# Binder substitutions against a Pontosvirinae coil containing protein

Target, the coil containing protein from Pontosvirinae: MVKQEIQLSKKYVTKAHNAEQAGHKFELLFPQFKRMRMRKTCALTGLPMTRENSTIDRLDNRLGYLPANSAGVRNDVNQLKGQMEKLVSQTPDVEWEHILRMVQRTMKAIKEQEHDNA

Starting minibinder: MDMVALLQSNSPEGERLARNLLVLDRMLIVELRRRLREAEEAGASPARIREIREGIAVAEAFEAYLRRQLRRRQQ

In silico complex, binder last:
Amino acid sequence: MVKQEIQLSKKYVTKAHNAEQAGHKFELLFPQFKRMRMRKTCALTGLPMTRENSTIDRLDNRLGYLPANSAGVRNDVNQLKGQMEKLVSQTPDVEWEHILRMVQRTMKAIKEQEHDNA
Amino acid sequence: MDMVALLQSNSPEGERLARNLLVLDRMLIVELRRRLREAEEAGASPARIREIREGIAVAEAFEAYLRRQLRRRQQ
Repeated sequence: MVKQEIQLSKKYVTKAHNAEQAGHKFELLFPQFKRMRMRKTCALTGLPMTRENSTIDRLDNRLGYLPANSAGVRNDVNQLKGQMEKLVSQTPDVEWEHILRMVQRTMKAIKEQEHDNA
Repeated sequence: MDMVALLQSNSPEGERLARNLLVLDRMLIVELRRRLREAEEAGASPARIREIREGIAVAEAFEAYLRRQLRRRQQ
């Protein structure tokens, strides 16, 4: 218990320092940081995670580490998110409206299949 | 290829697709919520506000679906 708290405190200070060096506001309080790091499931995917394979991610990377803009996520999911951000930014004909349309069409198909199977 | 069938399967390909789509869908929700806040601050029409909220609702429904598929595979 005490060793875990010390290690979390060290990670907290390090995260705040690295955020400042990268030019991002860091407005998480330690209890908020701890709660996000100690989650048993990834906030983005719901998949199991541990303290060792987790990090804190900014949901909107145009904003800093605000409580509403921060989540505890698995490292591999965070790397995937970075790849998706790059994909969206580098595909000039694909806008967020197109992504929304894809989601709408997929949900329609899902609902129709559930209807047919009910 | 049928995306919905793949998502509902137990295949590793379906799991990877569900993970990718969930991350993309979460990014979409973040962007739409940003647009909603901007539209509200700008005093946009009720029709415009409703349109954005409907998009968020659909994306949140898709999030719930994808999370169910991933949970199913963990059992």

Every structure and change in binding described here is predicted, not measured.

## Round 1

Does Leu28→His + Phe62→Tyr disrupt the binder's association with the target?

Prediction: Yes, severely. The starting design remains the reference, the best design so far.

Binder Leu28 originally rests against target Trp96, Ile99, Leu100 and Val103, and binder Phe62 against target Val103, Thr106, Met107 and Ile110. The variant cannot be placed reliably. Polar groups probably suit these largely hydrophobic patches poorly, but neither substitution can be blamed alone.

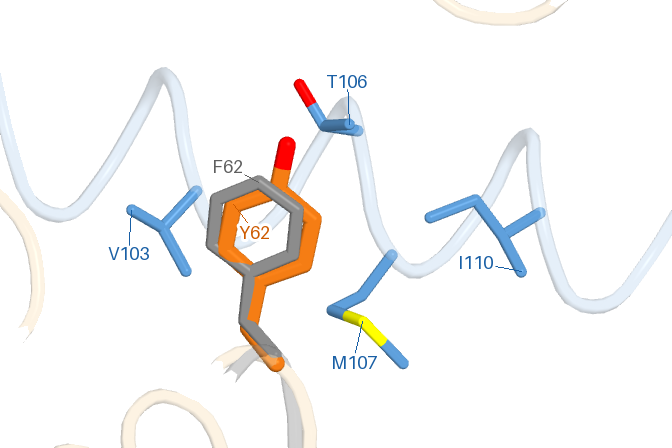
Phe62→Tyr, overlaid on the reference pose near target Val103, Thr106, Met107 and Ile110, with the old side chain gray, the new orange and target residues blue. Throughout, dashed lines are the polar contacts of just the one model drawn; a bond that most other predictions lack is treated as absent in the text.

## Round 2

Up, down, or flat: where does binding go after Glu31→Asp?

Prediction: Down. The reference stands.

Binder Glu31 forms a salt bridge with target Arg62 and leans on target Trp96. Aspartate keeps the Trp96 contact, which binder Leu24 now shares, but loses the bridge, probably because it is one carbon shorter.

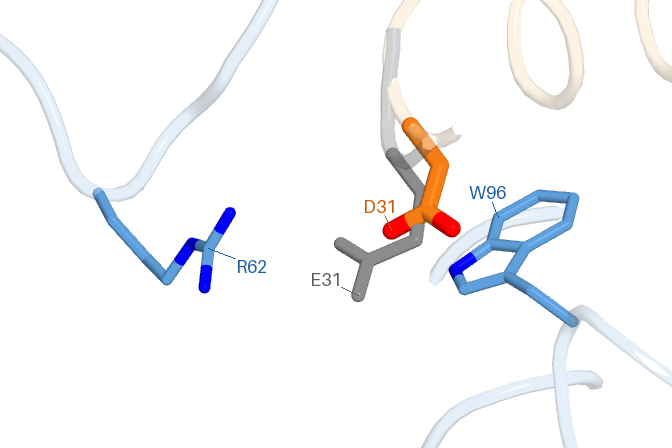
Glu31→Asp beside target Arg62 and Trp96.

## Round 3

Is the Arg34→His variant a stronger binder than the reference?

Prediction: Yes, stronger. It becomes the reference.

Binder Arg34, in helix 2, lies against target Arg62, bringing two positive charges together. Histidine keeps the contact and, being mostly neutral, probably relieves the repulsion. The gain comes although binder Asn20 loses contact with target Met84.

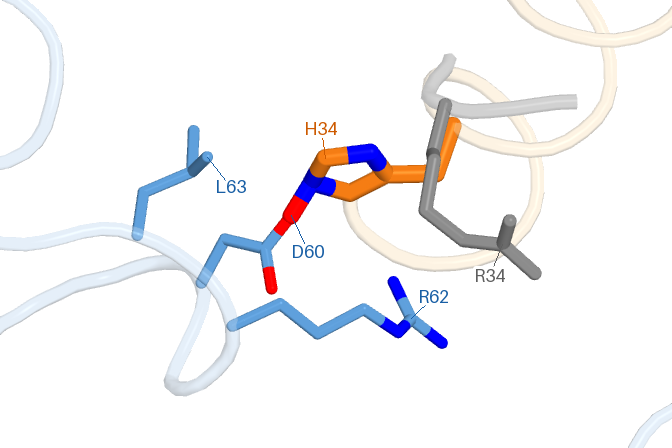
Arg34→His beside target Asp60, Arg62 and Leu63.

## Round 4

Is there any binding benefit from Glu31→Asn?

Prediction: None. It is a major liability and is dropped.

Asparagine still meets target Trp96, as binder Leu24 now does, but the salt bridge to target Arg62 disappears. Lacking both glutamate's reach and its charge may explain why it costs more than aspartate.

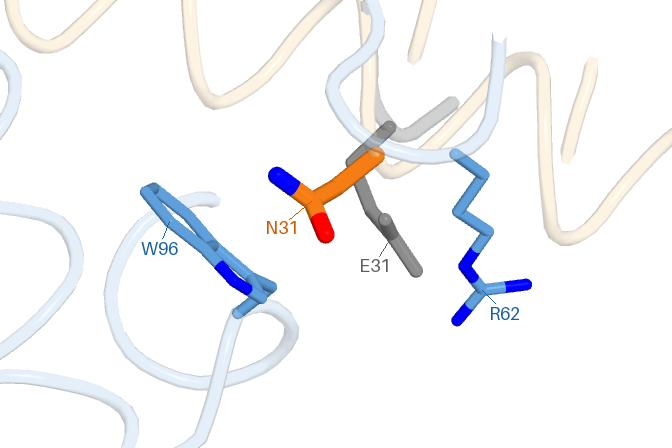
Glu31→Asn beside target Arg62 and Trp96.

## Round 5

What verdict would you give Leu32→Trp for binding the target?

Prediction: Very unfavourable; binding falls sharply. Leucine stays.

Binder Leu32, in helix 2, sits against target Leu100. With tryptophan, no dependable bound arrangement emerges, suggesting that the large ring does not fit here.

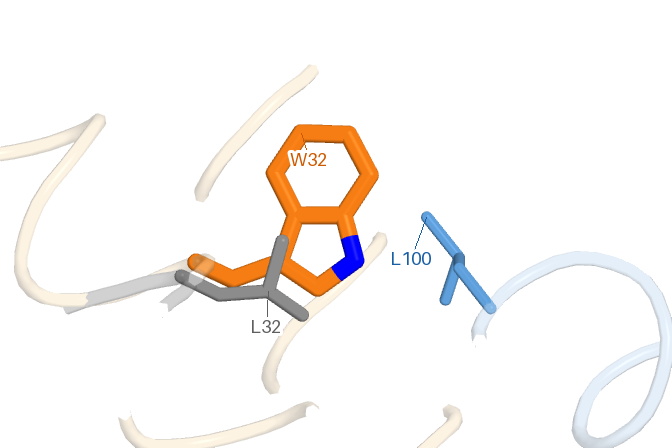
Leu32→Trp, overlaid on the reference pose near target Leu100.

## Round 6

How would you characterise the impact of Leu28→Val + Glu31→Gly on the bound state?

Prediction: It is greatly destabilised. Neither substitution is kept.

The variant's position on the target is uncertain. Valine may fall short of the target's hydrophobic patch around Trp96, while glycine cannot bridge to target Arg62 and tends to loosen helices. Their effects cannot be separated here.

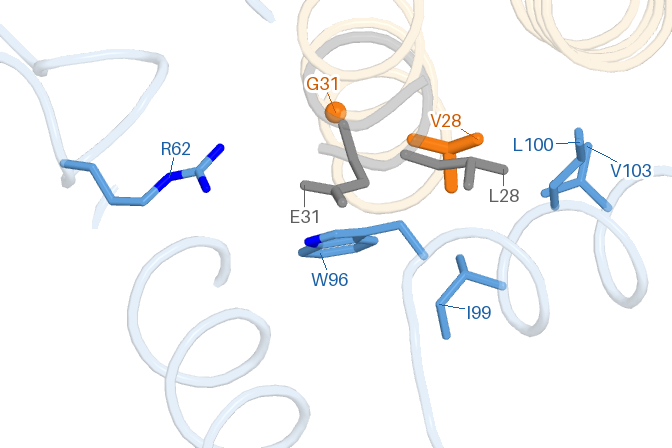
Leu28→Val + Glu31→Gly with target Arg62, Trp96, Ile99, Leu100 and Val103.

## Round 7

With binder His34 in place, does Glu31→Asp disrupt association with the target?

Prediction: Yes, association is disrupted. Glutamate stays.

Aspartate again touches target Trp96 but misses the bridge to target Arg62. New contacts from binder Asn20 to target Met84 and binder Leu24 to target Trp96 apparently do not compensate.

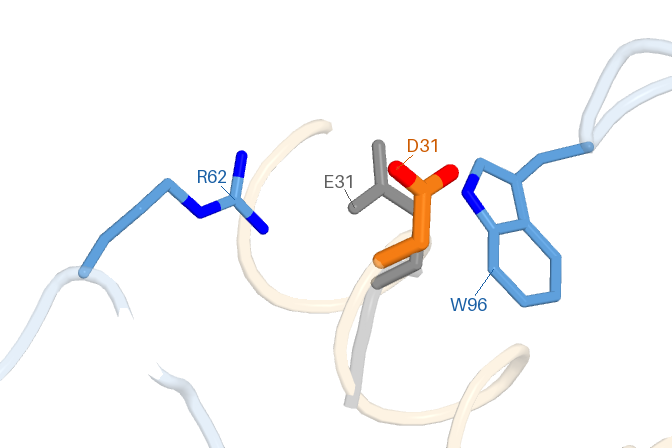
Glu31→Asp with target Arg62 and Trp96.

## Round 8

Is binding up, down, or flat after Val58→Thr?

Prediction: Essentially flat. The reference keeps valine.

At this helix 3 position, both residues contact target Gln104 and Met107. Threonine's similar branched shape probably explains the tolerance. Binder Met3 also picks up target Met102, without evident benefit.

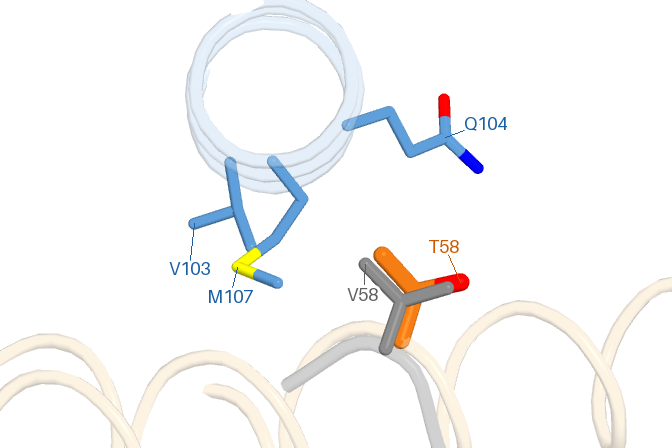
Val58→Thr beside target Val103, Gln104 and Met107.

## Round 9

Does the Leu28→Ala variant bind more strongly than the reference?

Prediction: No, more weakly. It is set aside.

Binder Leu28 nestles among target Trp96, Ile99, Leu100 and Val103, whereas alanine only grazes Trp96 and Leu100. Since alanine suits helices well, lost hydrophobic packing is the likely cause.

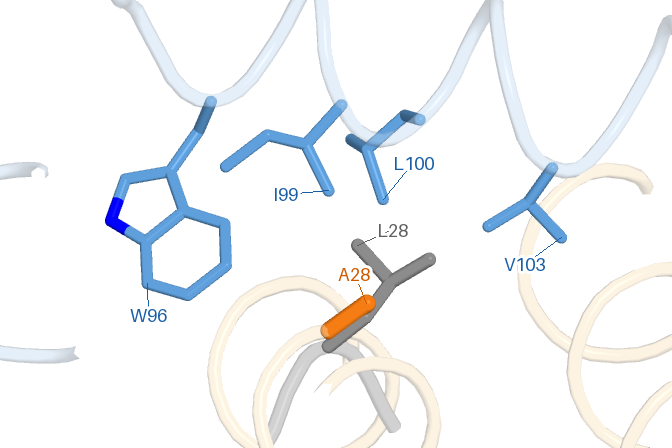
Leu28→Ala with target Trp96, Ile99, Leu100 and Val103.

## Round 10

Does Leu70→Ile bring any binding benefit?

Prediction: No real benefit, no harm. The reference is unchanged.

Both isomers merely brush target Thr45 from binder helix 3, so their different branching probably matters little.

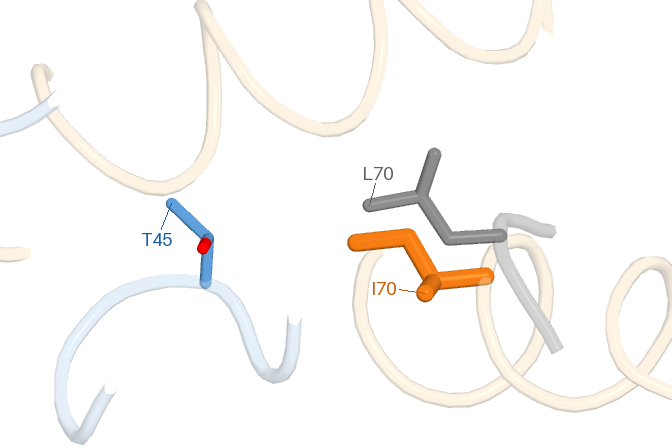
Leu70→Ile near target Thr45.

## Round 11

What is your verdict on Glu31→Gln for binding?

Prediction: Unfavourable; binding goes down. Glutamate is retained.

Glutamine keeps the contact with target Trp96, joined by binder Leu24, but offers target Arg62 a hydrogen bond in place of the salt bridge. Taken with aspartate and asparagine, this suggests that length and negative charge both matter.

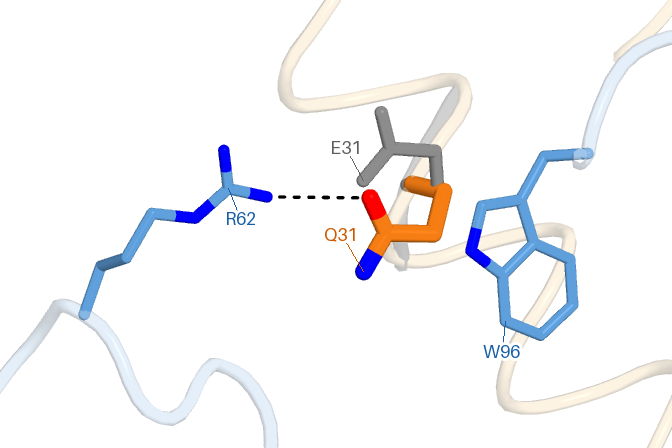
Glu31→Gln beside target Arg62 and Trp96.

## Round 12

What does Leu24→Tyr + Glu31→His do to the bound state?

Prediction: It is strongly destabilised. The pair is dropped.

Binder Leu24 touches target Met84 and Ile99; tyrosine retains only Met84. Binder His31 stays against target Trp96 but trades the salt bridge to target Arg62 for a hydrogen bond. Nearby, binder Val23 loses target Met84, while binder Asn20 gains target Leu80. Either substitution, or both, could be responsible.

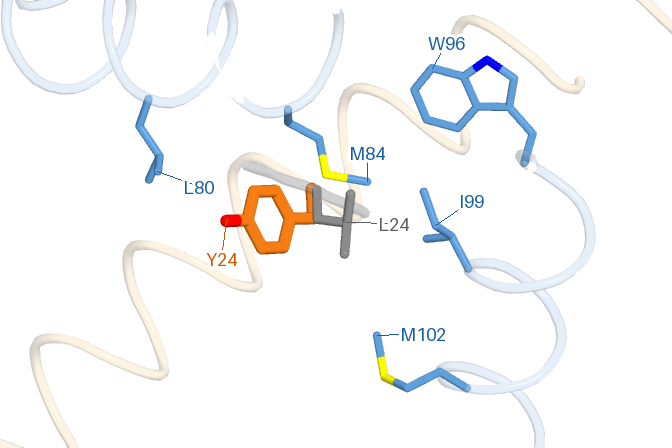
Leu24→Tyr with target Leu80, Met84, Trp96, Ile99 and Met102.

## Round 13

Does Asp25→Phe disrupt the binder's association with the target?

Prediction: Yes, badly. The reference stands.

Binder Asp25, in helix 2, only skims target Val103, yet the variant has no trustworthy placement. That light contact does not explain the loss, though crowding by the ring is one possibility.

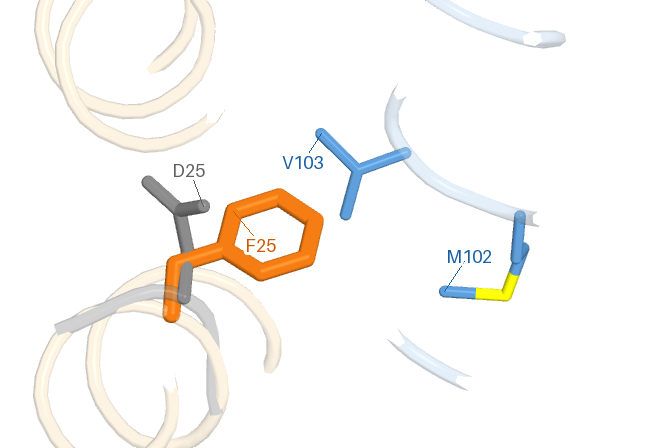
Asp25→Phe near target Met102 and Val103.

## Round 14

Up, down, or flat: how does binding respond to Arg19→Ile + Asp25→Asn?

Prediction: Up. Both substitutions enter the reference.

Binder Ile19 lies against target Leu47, as arginine does, and binder Asn25 still only skims target Val103. Binder Met27 exchanges its contact with target Lys81 for one with target Val88. Isoleucine may suit its hydrophobic neighbour better, and asparagine removes a charge without adding bulk, but neither can be credited alone.

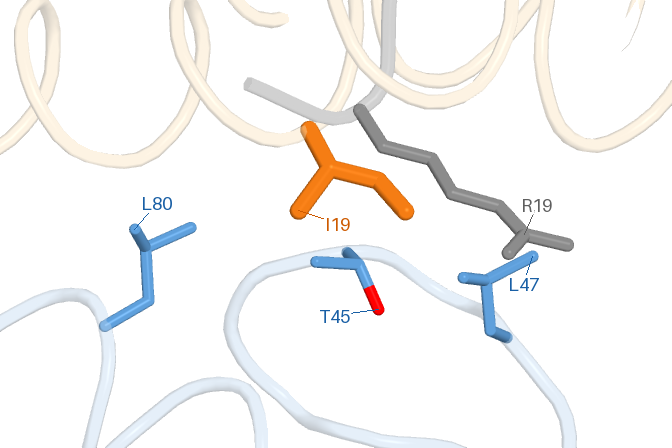
Arg19→Ile with target Thr45, Leu47 and Leu80.

## Round 15

Is the Leu7→Ile variant a stronger binder than the reference?

Prediction: No, about equivalent. Leucine stays.

Neither side chain at this helix 1 position engages the target consistently, which probably explains the indifference. An added contact between binder Met3 and target Thr106 brings no clear gain.

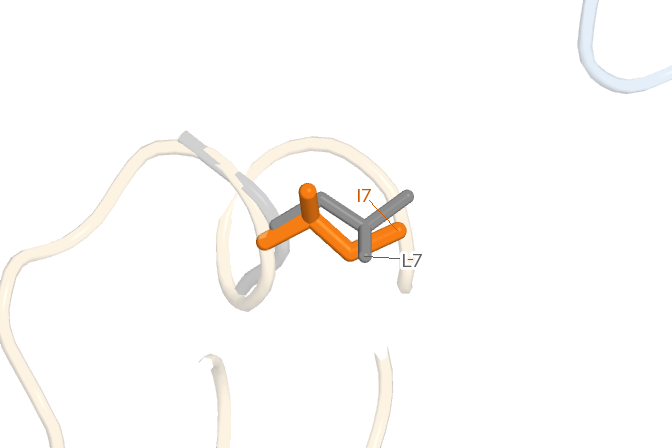
Leu7→Ile, with no target residue close enough to draw.

## Round 16

Is there a binding benefit from Arg26→His?

Prediction: Yes, a benefit. His26 joins the reference.

From helix 2, binder Arg26 contacts target Leu44. Histidine keeps that contact and adds target Leu59 and Lys81. A compact, mostly neutral ring plausibly settles beside leucines and a positive lysine more easily than arginine does.

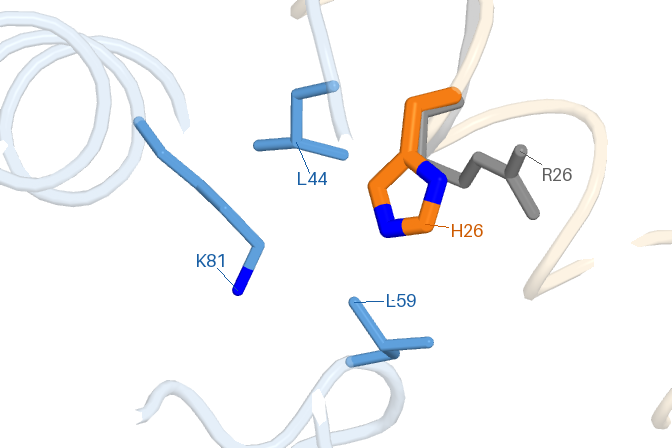
Arg26→His with target Leu44, Leu59 and Lys81.

## Round 17

What verdict does Arg16→Gln earn for binding the target?

Prediction: Neutral; binding is about flat. The substitution is not kept.

Neither residue makes a lasting target contact from this part of helix 2, and binder Asn20 loses target Leu80 at no evident cost. Removing a positive charge apparently does not help everywhere.

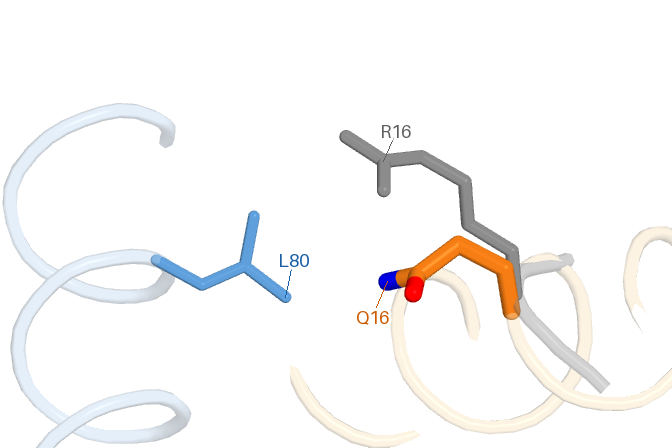
Arg16→Gln with target Leu80.

## Round 18

How would you characterise the effect of Leu28→Lys on the bound state?

Prediction: It is severely destabilised. Leucine stays.

Lysine hydrogen bonds to the backbone of target Trp96 and still touches target Trp96 and Leu100, but loses Ile99 and Val103. Binder Asn20, Met27 and Val58 also lose target Leu80, Val88 and Met107, respectively. Placing a charge in this hydrophobic patch probably costs more than the hydrogen bond returns.

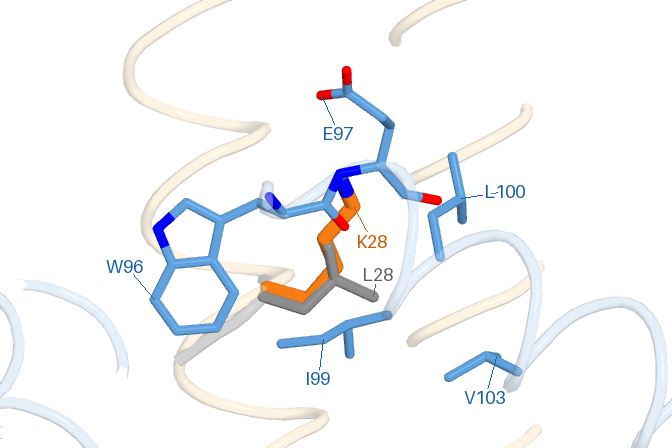
Leu28→Lys with target Trp96, Glu97, Ile99, Leu100 and Val103.

## The final design

The best design carries Arg19→Ile + Asp25→Asn + Arg26→His + Arg34→His. It is predicted to bind far better than the start, with a confidently modelled interface.

Final sequence: MDMVALLQSNSPEGERLAINLLVLNHMLIVELRHRLREAEEAGASPARIREIREGIAVAEAFEAYLRRQLRRRQQ

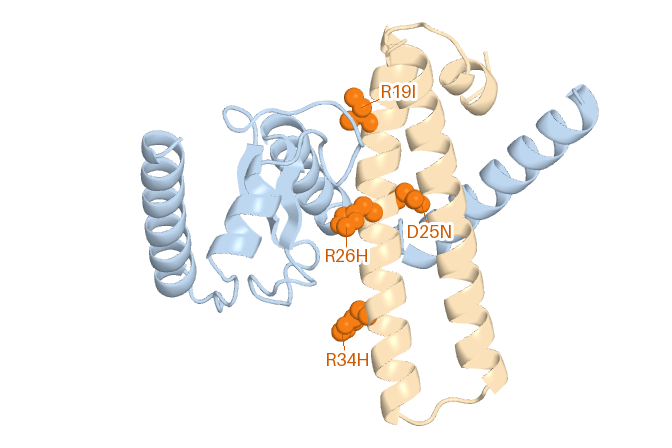
The final complex, with the target pale blue, the binder pale orange and side chains that differ from the start as orange spheres.

## What this target wants from a binder

The predictions favour an interface centred on binder helix 2. Position 28 prefers a full-sized hydrophobic leucine against target Trp96, Ile99, Leu100 and Val103. Position 31 prefers glutamate, with the reach and charge to pair with target Arg62. Histidine is favoured over arginine at binder positions 26 and 34, beside positive target residues, and binder Ile19 and Asn25 are favoured as a pair.

In the model, binder Val23 and Met27 also cover target Met84, binder Arg35 pairs with target Glu97, and binder Phe62 meets target Met107 and Ile110, though none is tested alone. Conservative substitutions at binder positions 7, 58 and 70 make little predicted difference.

The predictions argue against shrinking or charging binder position 28, shortening or neutralising position 31, and placing bulky aromatic rings at positions 25 or 32.